The starting design is a 69-residue minibinder directed at a Tlde1 domain-containing protein from Capnocytophaga cynodegmi. All structures and effects described here are computed predictions, not measurements.

Target sequence: MPFLVNPDEKKVSKKVKVVEERLSLYFNGKFLIFRVKEEDKISKFSYRAVSGRPLKNGEFDYSKERQKMKGVGPLPEGKYYINPQEIQYSKNRTNTDKLKGYVGRGTMPGGEVSWGKGRVWIKPSQVYVDGILRDNFSIHGGEEAGSAGCIDLTDNDADFFQKIEKYREKSTKIKLVVKYEFIN

Starting design: MIERTYKLKLKGKEVEVTMRQISKRQIELDVPDEIVTVTFSKDDYMNGDAKAFRDPEEIKKFLEEHLSQ

Computed backbone of the complex, before any changes:
């Protein structure tokens, strides 16, 4: 009984992997950078972004000690991913979801006021920083800068998600690296 | 549209960089083999941060921090 590996199956798997290697996200505490590598050219779409609650002076703290703080700290440094097919858009809510969002309920609680025109959950949803659990992060927008740990694009979320949407049918995983270059 | 070309030394290499201000909040930095679009928030624009990218020293700092990624 032959057990030959299907070459087309391997090529499809390698094709998906090659697309994933051409796309990446990088967040450094000042910019969220979407990198797209084509044959001879790299395009980077860099967006001003923040994570965590600002300090009283309006600045953002990305130190390792701040990364441990639930509810106020930034997305911890590490390796994550998003699935472009899981992007949620505020304009696609049902009338019931819009009512629930207005009163802080439903699939998109807070609506455009809290997280703008789009949101995508960051995976994995749980990480540990020196034994302290941090969880439930997304990339989203909003009217004011700051979050409980999500990457906040403020008023540029629509443009960012439009760039990512082009790859909805080509990738289920875009790697996200978080490394704060302005600490230590 | 404002467009300026600079010769900048980026991590020891001389590189020609063309800056184009595409809109009030979007700057394009064209370097060999890469195009970087920088989009500022509304608050960044009101604070003049987009205009800072007309300064070659600010462009150099930004690119040295970001081209390695």
């Amino acid at each position: 009984m032959p057990f030959l590996v299907n070459p087309d199956e391997k090529k499809v798997s390698k094709k998906v992997k090659v697309v994933e290697e051409r796309l990446s996200l990088y967040f450094n505490g000042k910019f969220l950078i979407f990198r797209v590598k084509e044959e001879d050219k790299i395009s980077k779409f860099s967006y001003r972004a923040v994570s965590g609650r600002p300090l009283k002076n309006g600045e953002f703290d990305y130190s390792k000690e701040r990364q441990k703080m639930k509810g106020v700290g930034p997305l911890p440094e590490g390796k994550y991913y998003i699935n472009p097919q899981e992007i949620q858009y505020s304009k696609n809510r049902t009338n019931t979801d819009k009512l629930k969002g207005y009163v802080g309920r439903g699939t998109m609680p807070g609506g455009e006021v809290s997280w703008g025109k789009g949101r995508v959950w960051i995976k994995p949803s749980q990480v540990y920083v020196d034994g302290i659990l941090r969880d439930n992060f997304s990339i989203h927008g909003g009217e004011e800068a700051g979050s409980a740990g999500c990457i906040d694009l403020t008023d540029n979320d629509a443009d960012f998600f439009q760039k990512i949407e082009k790859y909805r049918e080509k990738s289920t995983k875009i790697k996200l690296v978080v490394k704060y270059e302005f600490i230590n | 549209m404002i467009e300026r070309t600079y010769k900048l030394k980026l991590k020891g290499k001389e590189v020609e960089v063309t800056m184009r201000q595409i809109s009030k909040r979007q700057i394009e930095l064209d370097v060999p083999d890469e195009i970087v679009t920088v989009t500022f928030s509304k608050d960044d624009y009101m604070n003049g941060d987009a205009k800072a990218f007309r300064d070659p020293e600010e462009i150099k700092k930004f690119l040295e921090e970001h081209l390695s990624q």

The binder's fourth strand lies alongside a target strand, with backbone hydrogen bonds running from binder Asp33, Ile35, Thr37 and Thr39 to target Ile42, Lys44, Ser46 and Arg48. On one flank, binder Arg25, Phe40 and Lys42 engage the target loop bearing Asp155 and Asn156. On the other, the binder's last helix and tail rest against target Tyr26, Phe31, Ile33 and Phe182.

## Round 1: E34G

For the E34G variant, the predicted strength of binding shrinks. Binder Glu34, in the pairing strand, packs against target Ile42 and forms a salt bridge with target Lys44. Glycine only grazes target Lys41 and Ile42. Small gains elsewhere apparently cannot repay the missing side chain, so Glu34 stays.

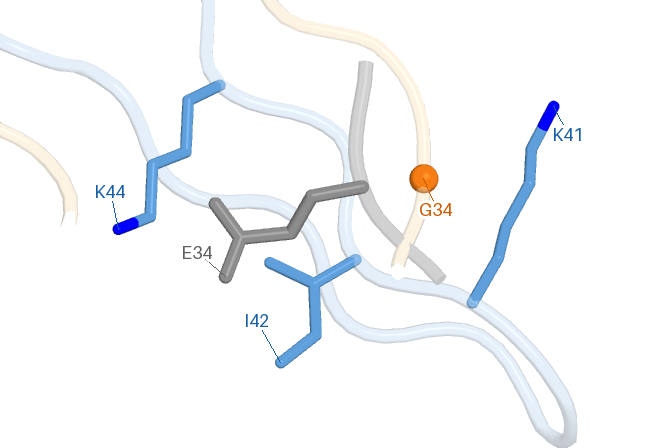
E34G beside target Lys41, Ile42 and Lys44, with the old side chain in gray, the new in orange and target residues in blue. Each close-up shows one of several predicted models, with close polar atoms joined by dashes; a bond that most other predictions lack is treated as absent in the text.

## Round 2: V36I and Q69I

Assuming the binder acquires V36I and Q69I, the modelled complex will be more stable. The partners are unchanged: binder position 36, in the strand, touches target Lys44, and terminal position 69 touches target Tyr26. Isoleucine may offer more nonpolar surface to the lysine's hydrocarbon stem and the tyrosine ring, though neither replacement can be credited alone. This variant becomes the running best.

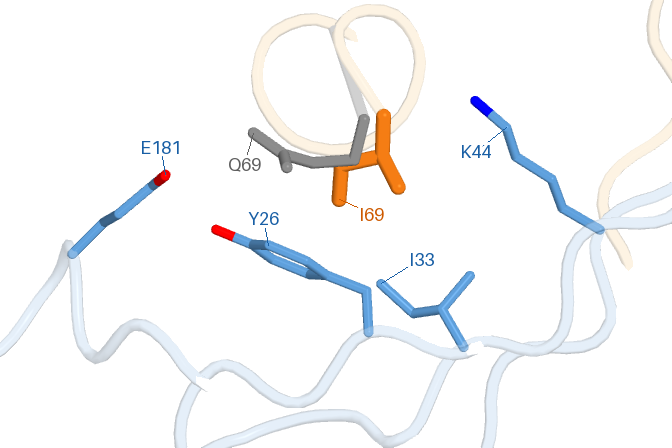
Q69I with target Tyr26, Ile33, Lys44 and Glu181.

## Round 3: Q26R

Once Q26R is in the sequence, predicted affinity is essentially unchanged. Binder Gln26, in the third strand, hardly reaches target Asp159. Arginine makes a salt bridge there but also approaches the positive target Lys163, so attraction and repulsion may cancel. The replacement is not kept.

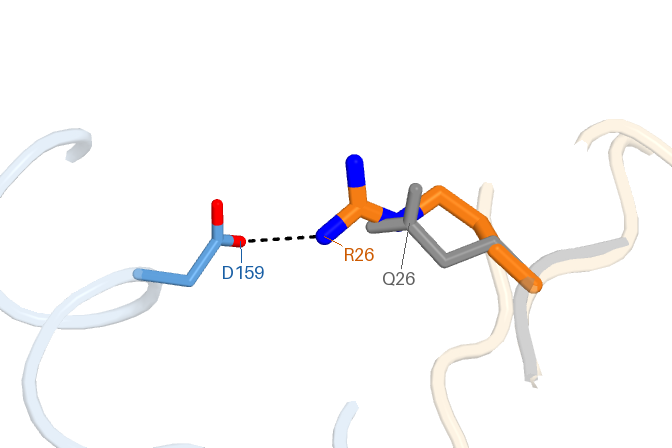
Q26R with target Asp159.

## Round 4: I36M

Relative to the running best, I36M is predicted to bind far worse. Methionine still lies against target Lys44, but binder His66 loses its contacts with target Phe31 and Ser46, and binder Ile69 leaves target Tyr26. Perhaps the long, flexible side chain supports the neighboring helix and tail less well than branched isoleucine, which stays.

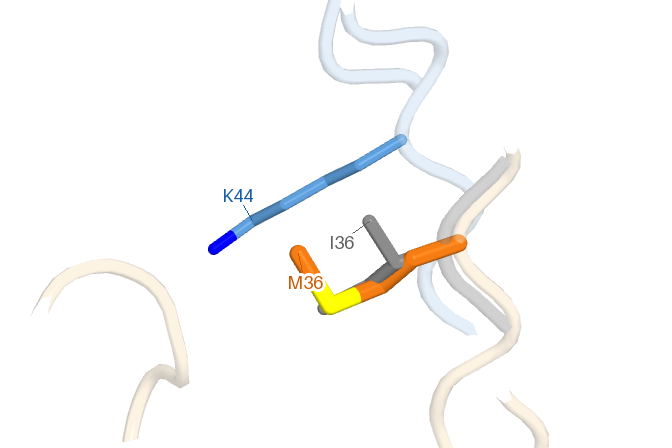
I36M with target Lys44.

## Round 5: S41T

The expectation is that S41T strengthens binding. Binder Ser41, in the loop after the pairing strand, brushes target Arg48, Thr154, Asp155 and Asn156. Threonine keeps these light contacts and adds target Leu153. Its methyl group might fill a little space or steady the loop, but so small a contact change explains little. Thr41 joins the running best.

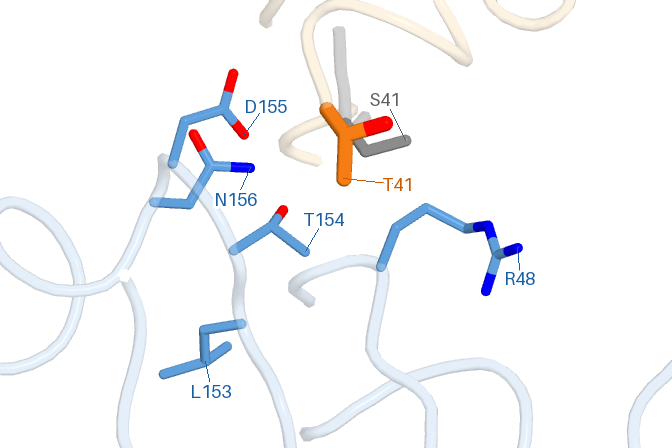
S41T with target Arg48, Leu153, Thr154, Asp155 and Asn156.

## Round 6: I36M and F62V

For the variant with I36M and F62V, computed binding strength falls sharply. Binder Met36 again touches target Lys44, while valine in the last helix loses the contact that binder Phe62 makes with target Phe31. Because I36M is already very costly alone, the valine's share is unknown. Both are discarded.

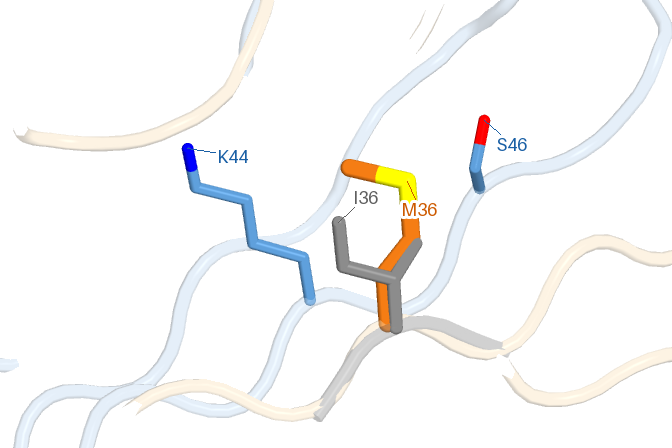
I36M with target Lys44 and Ser46.

## Round 7: T18I, M46E and S68D

With T18I, M46E and S68D, the complex is predicted to be less stable. Binder positions 18 and 46 make no lasting target contact before or after. In the tail, Asp68 forms salt bridges with target Arg35 and Lys44 where serine had no regular partner. However, binder His66 loses its hydrogen bond to target Ser46, and binder Ile69 slips off target Tyr26. New salt bridges need not mean a net gain, and the set is dropped.

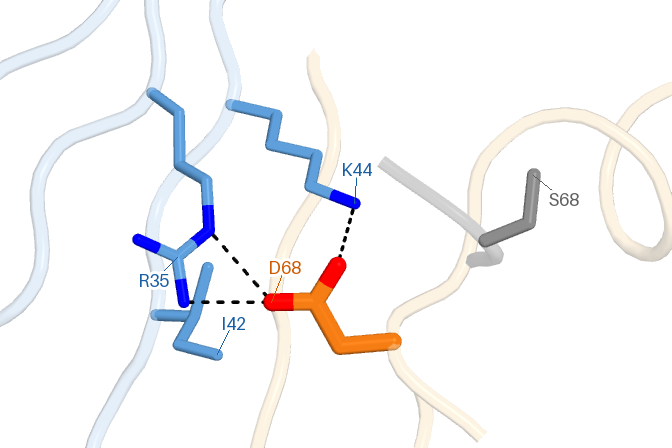
S68D with target Arg35, Ile42 and Lys44, the old binder laid onto the new pose.

## Round 8: D33P and I36Q

Once D33P and I36Q are in the sequence, expected affinity is much lower. Binder Pro33 retains the backbone bond to target Ile42, and Gln36 still touches target Lys44. The losses lie at the strand's far end, where binder Thr39 and Phe40 give up backbone bonds to target Arg48 and Asn156. Either rigid proline or unbranched glutamine could disturb the strand's alignment. Neither is kept.

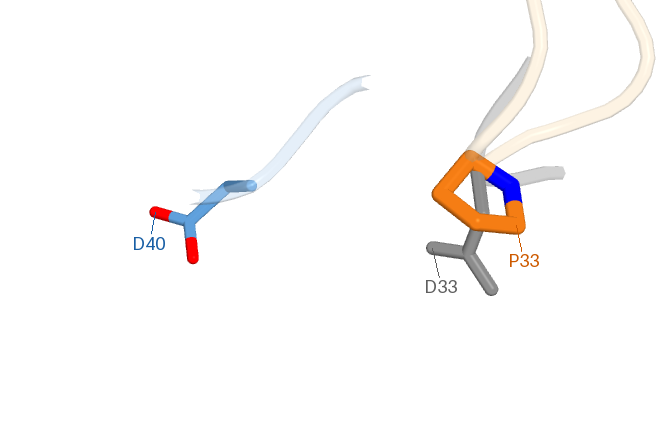
D33P with target Asp40.

## Round 9: E34K, K42S and E65S

Relative to the running best, the variant with E34K, K42S and E65S probably binds far worse. Originally, binder Glu34 pairs with target Lys44, binder Lys42 holds target Asp155, and binder Glu65 rests on target Phe182. The variant cannot be placed reliably, so its contacts are unknown. A positive charge facing Lys44 is a plausible problem, but the effects cannot be separated. All three are dropped.

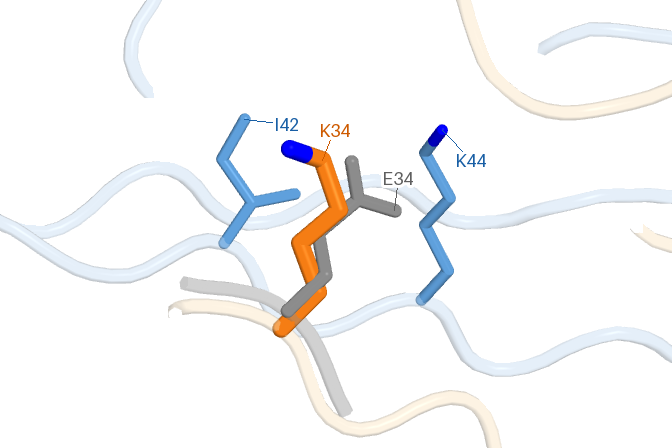
E34K with target Ile42 and Lys44, the variant laid onto the earlier design's pose.

## Round 10: V38A, D43A and S68D

The prediction is that V38A, D43A and S68D together strengthen binding. Binder Val38 packs against target Phe31, whereas alanine merely skims target Ser46. Position 43, in the binder's first helix, stays clear of the target, and Asp68 now only brushes target Lys44.

Elsewhere, binder Glu65 gains a salt bridge with target Lys30 and packs against Phe31, and binder Thr37 meets target Phe45, although binder Thr39 and Asp44 lose contacts with target Arg48. A smaller residue at 38 may let the last helix settle differently, but no replacement is isolated. All three enter the running best.

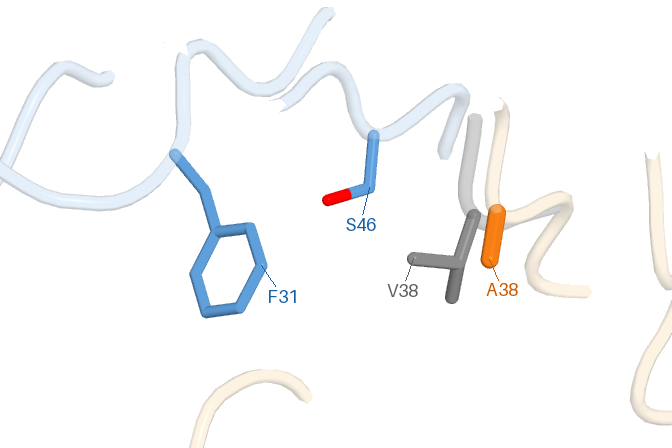
V38A with target Phe31 and Ser46.

## Round 11: E34S, I36V and F40Y

For the variant with E34S, I36V and F40Y, predicted binding strength drops steeply. Binder Ser34 loses the salt bridge to target Lys44, which Val36 still touches. Binder Tyr40 keeps the backbone bond to target Asn156 and adds packing against target Phe31 and Arg48, while binder Glu65 leaves Phe31. The lost salt bridge echoes round 1, though it may be only part of the cause. The running best stands.

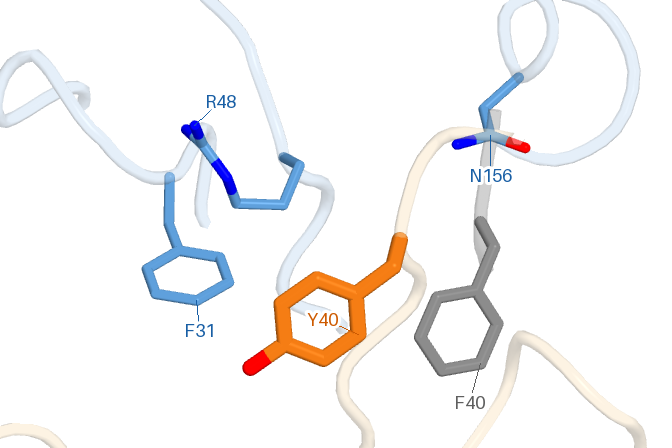
F40Y with target Phe31, Arg48 and Asn156.

## Round 12: E34Y, F40N and T41H

Assuming the binder acquires E34Y, F40N and T41H, the modelled complex will be much less stable. These replacements remove the acid facing target Lys44 and remake the binder loop beside target Asn156. No dependable binding arrangement emerges, so contacts cannot assign the blame. None is carried forward.

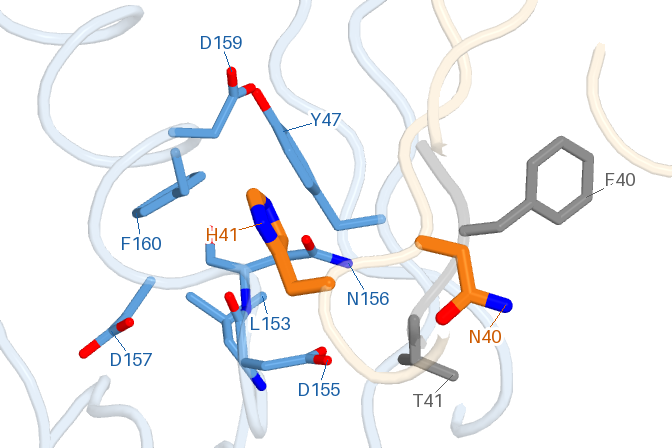
T41H and F40N with target Tyr47, Leu153, Asp155, Asn156, Asp157, Asp159 and Phe160, the variant laid onto the earlier design's pose.

## Round 13: D44P and L67N

Once D44P and L67N are in the sequence, computed affinity is far lower. Proline in the binder's first helix loses the faint contact of Asp44 with target Arg48. In the tail, Asn67 lacks the backbone bond of Leu67 to target Lys44 and only grazes target Tyr26 and Glu181. Binder Thr41 gains hydrogen bonds, but binder Thr39, Lys42 and Ile69 lose packing. A distorted helix or loosened tail could be responsible, and both replacements are discarded.

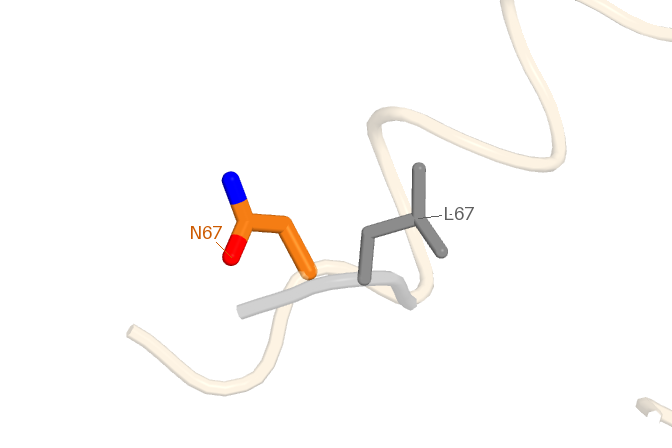
L67N with the old binder laid onto the new pose, and no target residue close enough to draw.

## Round 14: F40M and F62W

Relative to the running best, the variant with F40M and F62W probably binds about the same. Binder Met40 preserves the bond to target Asn156, which uses the backbone and needs no ring. Binder Trp62 packs against target Ser46 instead of Phe31, and binder Ile69 gains target Ile33. The rearrangement looks like an even trade and is not adopted.

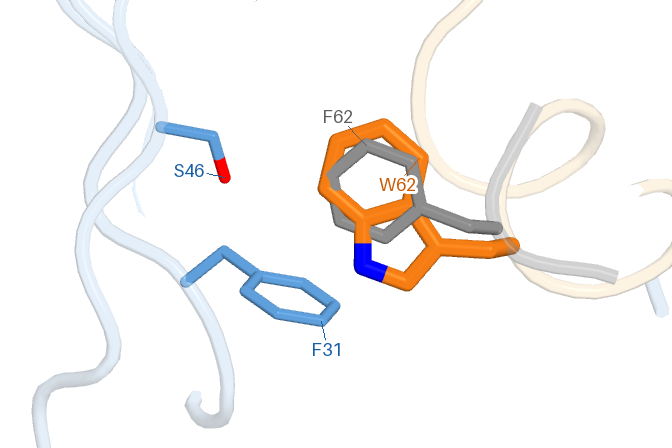
F62W with target Phe31 and Ser46.

## Round 15: E65L

The expectation is that E65L weakens binding. Leucine keeps the contact of binder Glu65 with target Phe31 and adds target Glu181 and Phe182, but cannot form the salt bridge to target Lys30. The binder's tail also loses contacts with target Lys44 and Tyr26. Extra packing here and at binder Phe40 seems insufficient compensation, so Glu65 stays.

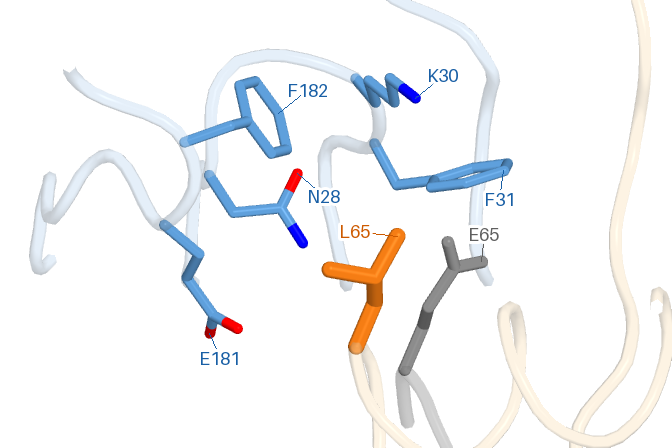
E65L with target Asn28, Lys30, Phe31, Glu181 and Phe182.

## Round 16: F62Y

For the F62Y variant, the predicted strength of binding holds about steady. Binder Tyr62 keeps the packing against target Phe31 and adds a hydrogen bond to target Ser46. Lost tail contacts with target Tyr26, Arg35 and Lys44 may offset that gain. Phe62 remains.

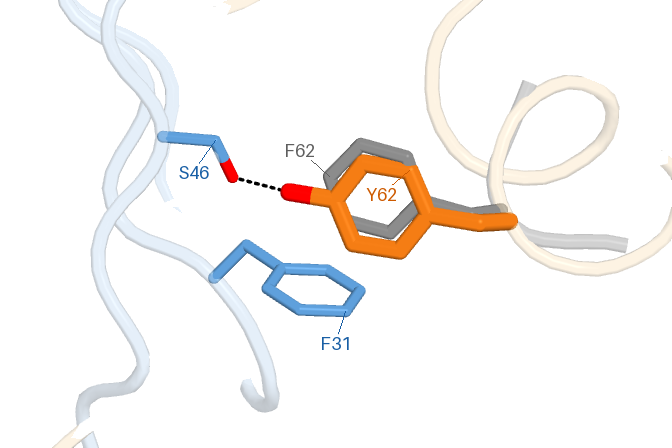
F62Y with target Phe31 and Ser46.

## The overall best design

The best design comes from round 10 and carries V36I, V38A, S41T, D43A, S68D and Q69I. It is predicted to bind far better than the start, with a confidently modelled interface.

Final design: MIERTYKLKLKGKEVEVTMRQISKRQIELDVPDEIITATFTKADYMNGDAKAFRDPEEIKKFLEEHLDI

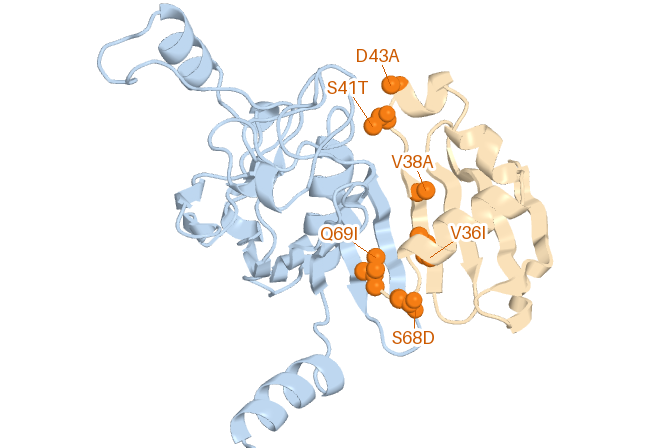
The whole final complex, with the target in pale blue, the binder in pale orange and side chains that differ from the start as orange spheres.

## What this target wants

The predictions favor a binder strand paired with target Ile42, Lys44 and Ser46, flanked by binder Arg25, Phe40 and Lys42 at target Asp155 and Asn156. Along that strand, they favor glutamate at 34 and isoleucine at 36, both facing target Lys44, followed by threonine at loop position 41. Alanine at 38 is favored in combination with Ala43 and Asp68.

On the other flank, they favor glutamate at binder position 65 for target Lys30, with His66 against target Phe31 and Ser46. Position 62 tolerates phenylalanine or tyrosine, and tryptophan alongside Met40. The tail does well with Leu67 bonded to target Lys44 and nonpolar Ile69 on target Tyr26.

They argue against removing the acid at binder position 34 or 65 and against methionine at 36. Prolines at 33 and 44 are suspect, though neither appears alone. An added salt bridge or hydrogen bond is no assurance of better predicted binding when it brings a like charge close or costs the tail its contacts.